A small protein binding a site made of helices, strands and loops must cover nonpolar side chains while compensating the polar groups it strips of water. Here that problem was posed by an AraC family transcriptional regulator from Bacteroidales, and the binder was a 65-residue minibinder.

The target sequence, possibly a single domain, was: MDLEHTICNVIKEKYEFPLMELKEKTGLNFHELFYLLGKLTADGKVTLSVRANAETDYAYQSRHEYLFHRFMDLTAKYLPQERNINFYASKLCITPKYLSYIVKQASGKTPTILIKEKVMDEIKYRLCHTQATIKEITYALNFPNPSFFGKYFKAETGISPAAYRTKYAKNPNQQSSATASVHKSYK

The starting binder was: QLKFIRITRKDLIEFLKEFFGEGGEEIVEEYLPPDIDPQQFARDYFNNPEYALEQLARKMAARKR

Co-folded model of the target and the binder:
């Protein structure tokens, strides 16, 4: 039986799987598993869950560690649409100043920097790997208008979103080379 | 039908060790950012492996400095 049929039979058992359980039940290595899950995701058969506390119970050594983990879970849930650190501080019932302190202690970065990096990753993904227009990206990510979005993006990258798309979406050889390597090393 | 896959930092580390092959453990241990979100990486990877790997490589290269 093919590997895709094998993994589909296993995933019918439950609504949600830790990746390691799926690996154990299918006997696949991580490369095979990531490739097949990607194919199933592209076909619409699997949706990757973003969940708080994916590792279950924590024995947090401090309230700072607990709050940092909660912050990361909230960003996974609400980014890229919610970028205001006051929103996250409010959800955690702490001040923005205290949030900045705990995040800096835990990660070496301010919440503003962490949020910005995650938002920029999502913008670049949509520019380079989807057909979404600049206007569609603007409003899907809850920016007020395309002009604001363009300034936001250019401030971080030095070029407009349209220029970024032209430069990087039309040069797939660098990205295609990495993809081809992954496909060829799948075995 | 919708199914949900949970991916941890440990899972991501093991995937990357396989991906980098020989010497991969040292590369991942030294350069993988502590704040990387494994579920976001896997979501990006499952939709476009090339993009996900490029972004990860950029973040690891920045940390190498």
């Amino acid at each position: 039986m093919d590997l895709e049929h094998t993994i589909c039979n296993v995933i019918k058992e439950k609504y949600e799987f830790p990746l390691m359980e799926l690996k154990e039940k299918t006997g696949l290595n991580f490369h095979e598993l990531f490739y097949l899950l990607g194919k199933l995701t592209a076909d619409g058969k699997v949706t990757l869950s973003v969940r708080a506390n994916a590792e279950t119970d924590y024995a947090y050594q401090s309230r700072h560690e607990y709050l940092f983990h909660r912050f990361m879970d909230l960003t996974a849930k609400y980014l890229p649409q919610e970028r205001n650190i006051n929103f996250y501080a409010s959800k955690l019932c702490i001040t923005p100043k205290y949030l900045s302190y705990i995040v800096k202690q835990a990660s070496g970065k301010t919440p503003t920097i962490l949020i910005k990096e995650k938002v920029m990753d999502e913008i670049k993904y949509r520019l380079c790997h989807t057909q979404a227009t600049i206007k569609e990206i603007t409003y899907a990510l809850n920016f007020p208008n395309p002009s604001f979005f363009g300034k936001y993006f250019k401030a971080e990258t030095g070029i407009s979103p349209a220029a970024y798309r032209t430069k990087y979406a039309k040069n797939p050889n660098q990205q295609s080379s990495a993809t081809a390597s992954v496909h060829k090393s799948y075995k | 039908q919708l199914k949900f896959i949970r991916i941890t930092r440990k899972d991501l580390i093991e995937f990357l060790k396989e991906f980098f092959g020989e010497g991969g453990e040292e590369i991942v241990e030294e350069y993988l950012p502590p704040d990387i979100d494994p579920q976001q990486f896997a979501r990006d990877y499952f939709n476009n492996p090339e993009y996900a790997l490029e972004q990860l490589a950029r973040k690891m290269a920045a940390r190498k400095r």

Every structure and effect described here was computed by a predictive model, and none was measured. Each candidate was made from, and compared with, the best design so far, called the template. Replaced residues always belong to the binder, and the residues they touch to the target.

The first candidate changed Phe19 to Leu, Gln39 to Glu and Phe46 to Glu, helical positions with no assignable contacts because the starting binder could not be placed reliably. The replacements were predicted to make it less sticky toward the target. Placement remained uncertain, leaving no structural explanation.

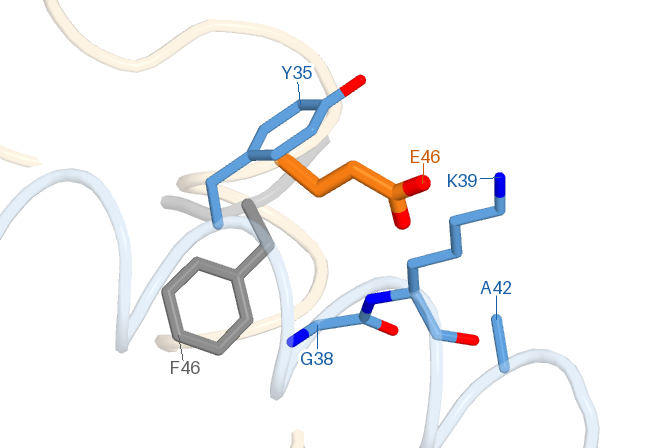
Phe46 to Glu is shown near target Tyr35, Gly38 and Lys39, with the old binder overlaid on the new pose, the old side chain gray, the new orange and target residues blue. Each close-up shows one of several predicted models, with close polar atoms joined by dashes; the text goes by what most predictions agree on, which may be fewer bonds.

The next changed Gln1 to Tyr, Ile5 to Asn and Gln55 to Gly, again without known partners. Predicted engagement of the target waned. No dependable arrangement emerged to say why.

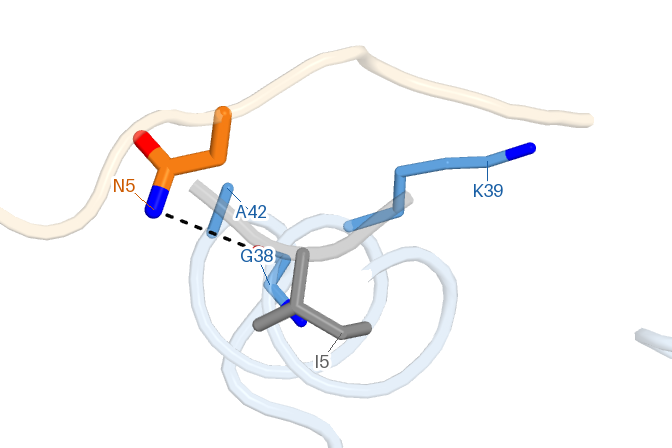
Ile5 to Asn is shown near target Gly38, Lys39 and Ala42, with the old binder overlaid on the new pose.

Arg6 to Ala removed a charge from the strand of the still unplaced binder. The variant was expected to bind about as before, and its position also stayed unresolved.

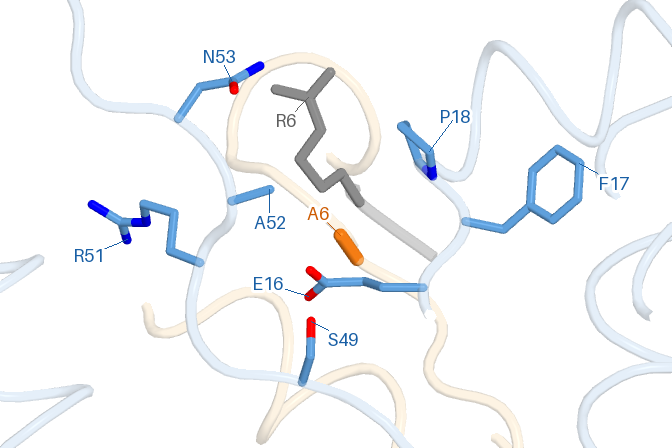
Arg6 to Ala is shown near target Glu16, Pro18 and Asn53.

Phe46 to His put a smaller, polar ring at a helical position with no established contacts. It produced a predicted gain in binding and entered the template. The binder now had a defined pose, with His46 against Tyr35, Gly38 and Lys39. Its hydrogen bond to the Tyr35 backbone, impossible for a phenyl ring, plausibly helped fix that arrangement.

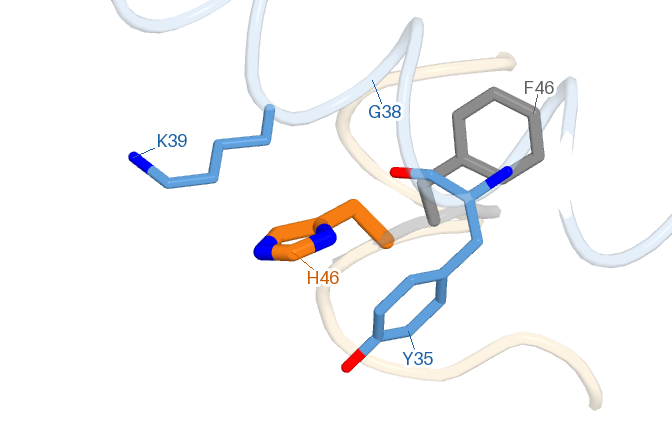
Phe46 to His is shown beside target Tyr35, Gly38 and Lys39, with the old binder overlaid on the new pose.

Lys3 to Leu altered a strand residue that touched Ile11 and paired with the Thr47 backbone. Judged against the template, it diminished computed binding. The pose became uncertain, suggesting that hydrocarbon alone could not substitute for lysine with its charged tip.

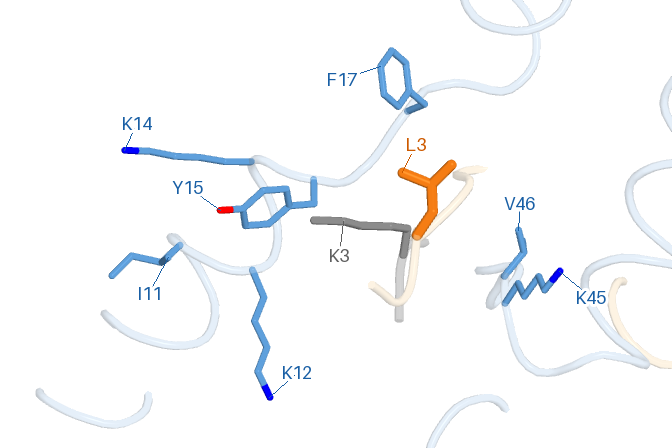
Lys3 to Leu is shown near target Ile11, Lys14 and Tyr15.

Leu2 to Met, Ile5 to Ala and Ile7 to Val came together. Leu2 had grazed Gly44 through Thr47, Ile5 had rested on Ile11, Leu19, Leu37 and Leu48, and Ile7 on Leu19, Phe34 and Leu48. The modelled binder became far less sticky and could no longer be placed. Lost nonpolar bulk was a likely cause, although no replacement was isolated.

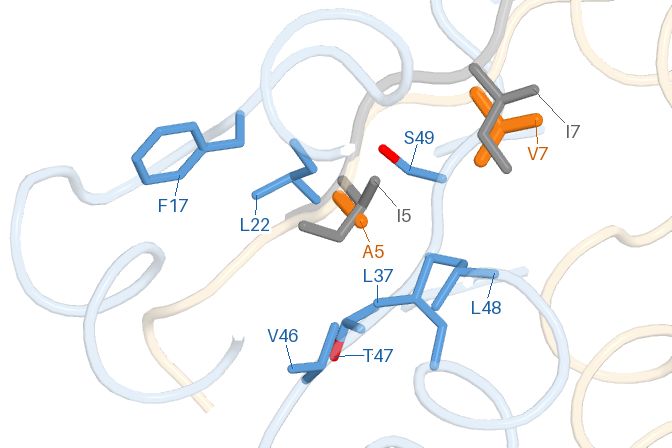
Ile5 to Ala and Ile7 to Val are shown near target Leu22, Leu37 and Leu48.

Another candidate paired Leu2 to Pro, at the lightly touching terminus, with Ile7 to Val, over Leu19, Phe34 and Leu48. Predicted engagement intensified, and both were kept. Pro2 had no steady partner, Val7 retained Leu19 and its backbone bond to Ser49, and binder Ile5 gained Val46. Proline may have restrained the terminus, but the contacts did not clearly explain the gain.

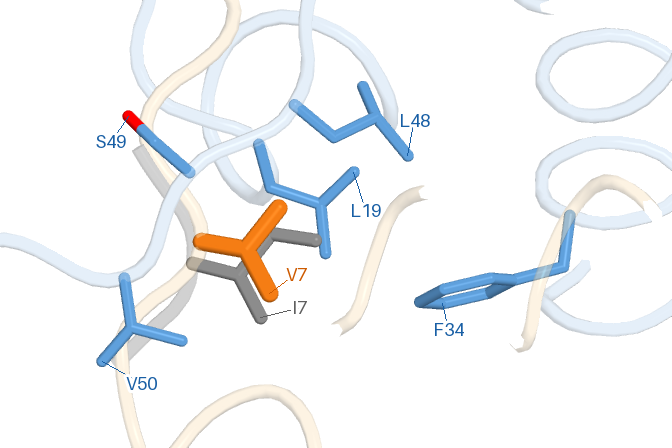
Ile7 to Val is shown beside target Leu19, Phe34 and Leu48.

Ile5 to Thr altered the residue lodged among Ile11, Leu19, Leu37, Val46 and Leu48, whose backbone paired with Thr47 and Ser49. The binder was expected to bind far less avidly, and no reliable pose survived. Threonine preserves branching at the beta carbon, so the probable penalty was a hydroxyl in oily surroundings.

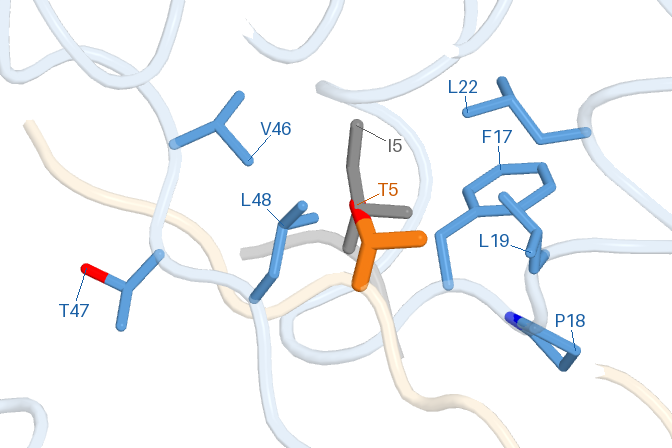
Ile5 to Thr is shown among target Leu19, Val46 and Leu48.

Gln39 to Leu accompanied Glu50 to Asp. Gln39 had touched Thr41 and Thr47 and hydrogen-bonded to the Leu48 backbone, while Glu50 had touched Ala178 and Val182 and bonded to Ser181. Introduced into the template, the pair produced a computed loss in binding. Leu39 kept only Thr41, and Asp50 merely brushed Tyr186. Either missing hydrogen bond could have mattered.

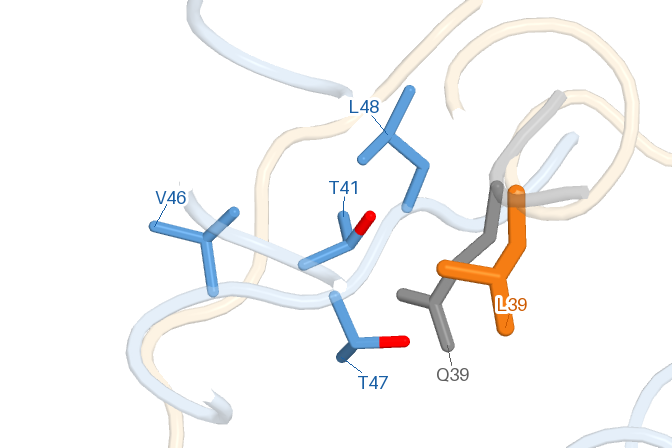
Gln39 to Leu is shown beside target Thr41, Thr47 and Leu48.

Ile5 to Leu moved a methyl branch within the nonpolar cluster around target Leu19 and Leu48. Relative to the template, it conferred weaker predicted binding. Leu5 lost Val46 but reached Phe17 and Leu22 and kept the backbone pairing. Its shape, or its lower preference for strands, may have outweighed those new contacts.

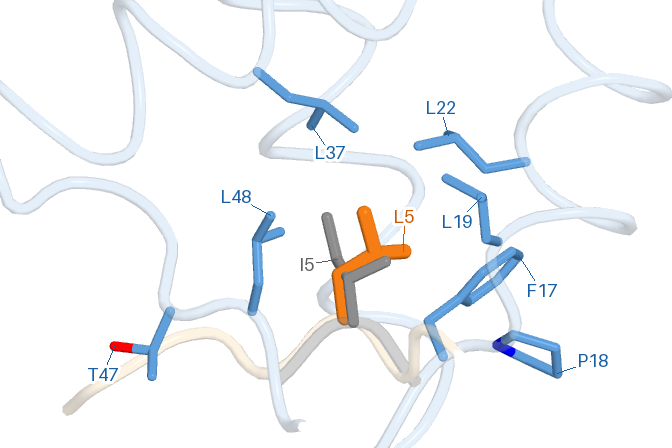
Ile5 to Leu is shown among target Phe17, Leu19, Leu22 and Leu48.

Thr8 to Asp and His46 to Tyr changed a loop residue skimming Arg51 and Asn53 and the ring bonded to Tyr35. Together they rendered the modelled binder less sticky. Asp8 found no steady partner, and Tyr46 kept histidine's neighbors without its hydrogen bond. This fitted a role for that bond, although Asp8 could have contributed.

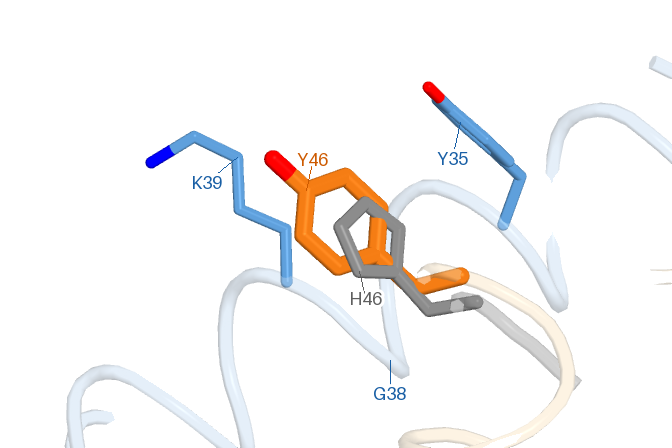
His46 to Tyr is shown beside target Tyr35, Gly38 and Lys39.

Ile5 to Val trimmed a carbon from the side chain facing Leu19, Leu37 and Leu48. Predicted engagement persisted essentially unchanged, and the template kept isoleucine. Val5 exchanged Ile11 for Leu22 and held the backbone pairing. A nonpolar, beta-branched side chain apparently mattered more than exact size.

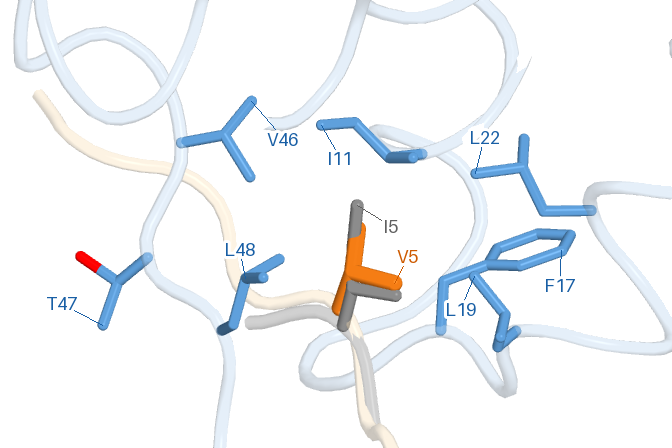
Ile5 to Val is shown among target Ile11, Leu19, Leu22 and Leu48.

Phe4 to Ile replaced a strand residue that lay against Glu16 and Thr47 and paired with the Phe17 backbone. The candidate was expected to bind more avidly and became the template. Ile4 added backbone pairing with Tyr15, which binder Lys3 now also touched. Beta branching probably favored the extended conformation that such pairing needs.

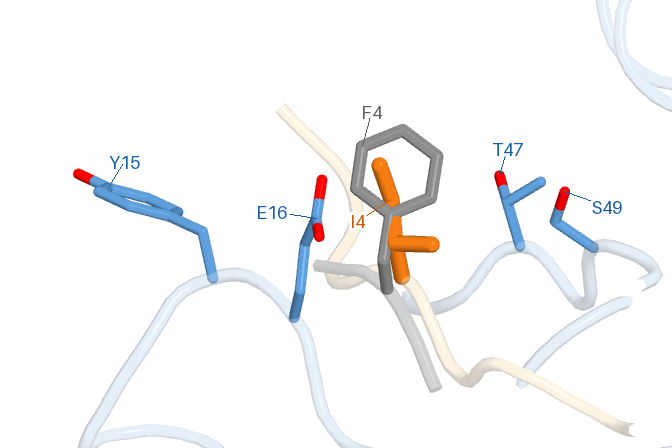
Phe4 to Ile is shown beside target Tyr15, Glu16 and Thr47.

Gln39 to Ser shortened the residue that touched Thr41 and Thr47 and bonded to the Leu48 backbone. It produced no appreciable change in computed binding and was not retained. Ser39 lost the packing but kept the hydrogen bond, suggesting that the bond was the more useful interaction.

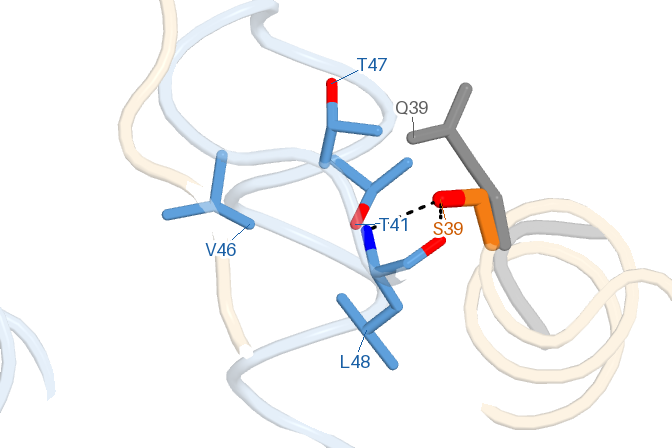
Gln39 to Ser is shown beside target Thr41, Thr47 and Leu48.

Thr8 to Ser, Asp11 to Asn and Glu14 to Asp altered residues that respectively grazed Arg51 and Ala52, touched Leu19, and touched Phe30. Judged against the template, they improved predicted binding, and all were carried forward. Ser8 had no stable contact and the other two kept their partners, so the local cause was unclear. Elsewhere, binder Lys3 gained a hydrogen bond to the Lys14 backbone and binder Ile5 reached Phe17, hinting at an indirect effect.

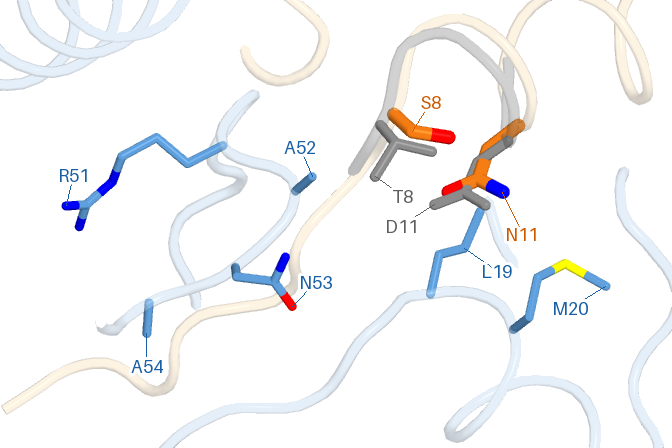
Asp11 to Asn and Thr8 to Ser are shown near target Leu19, Arg51 and Ala52.

Lys3 to Gln, Pro38 to Ala and Ala61 to Leu followed. Lys3 had bonded to the Ile11 and Lys14 backbones, Pro38 had rested on Leu48 and Val50, and Ala61 had lacked a steady partner. In the model, the binder became far less sticky. Gln3 lost both of those bonds, Ala38 lost Val50, and Leu61 remained unengaged, so the cause could not be assigned to one position.

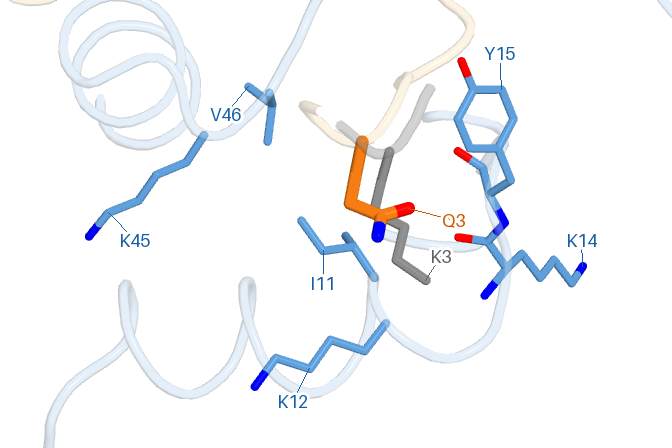
Lys3 to Gln is shown near target Ile11, Lys14 and Tyr15.

Lys3 to Gln was then made alone, at the residue bridging the Ile11 and Lys14 backbones. Predicted engagement waned sharply. Gln3 kept its strand pairing and the bond to Ile11 but lost that to Lys14. A neutral amide probably satisfied these backbone carbonyls much less well than an ammonium group.

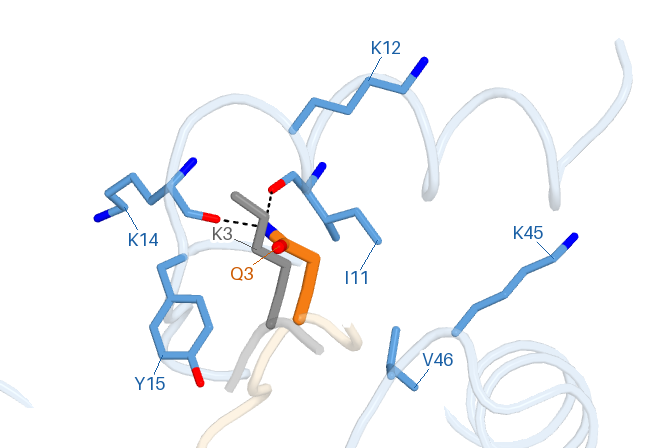
Lys3 to Gln is shown with target Ile11, Lys14, Lys45 and Val46.

The best design, predicted to bind far better than the start, carried Leu2 to Pro, Phe4 to Ile, Ile7 to Val, Thr8 to Ser, Asp11 to Asn, Glu14 to Asp and Phe46 to His: QPKIIRVSRKNLIDFLKEFFGEGGEEIVEEYLPPDIDPQQFARDYHNNPEYALEQLARKMAARKR

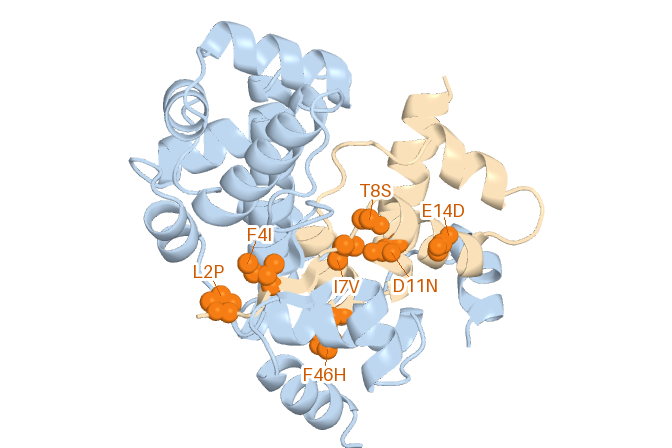
The final complex is shown with the target pale blue, the binder pale orange and side chains that differ from the start as orange spheres.

The predictions favored a binder strand paired along both edges, with target Tyr15 to Leu19 on one side and Lys45 to Ser49 on the other. On that strand they favored lysine at position 3 for the backbone carbonyls, isoleucine over phenylalanine at 4, and isoleucine or valine at 5 for the nonpolar cluster. In the binder's third helix they favored hydrogen bonding to the target backbone, from histidine at 46 and glutamine or serine at 39. The final model also set binder Phe15, Phe41 and Tyr45 against target Phe34, although those positions were never varied.

The clearest things to avoid were a neutral replacement for binder Lys3 and a polar or differently branched side chain at position 5. Alanine at 5 and loss of the hydrogen bonds at 39 and 46 also appeared unfavorable, though only in candidates with several replacements.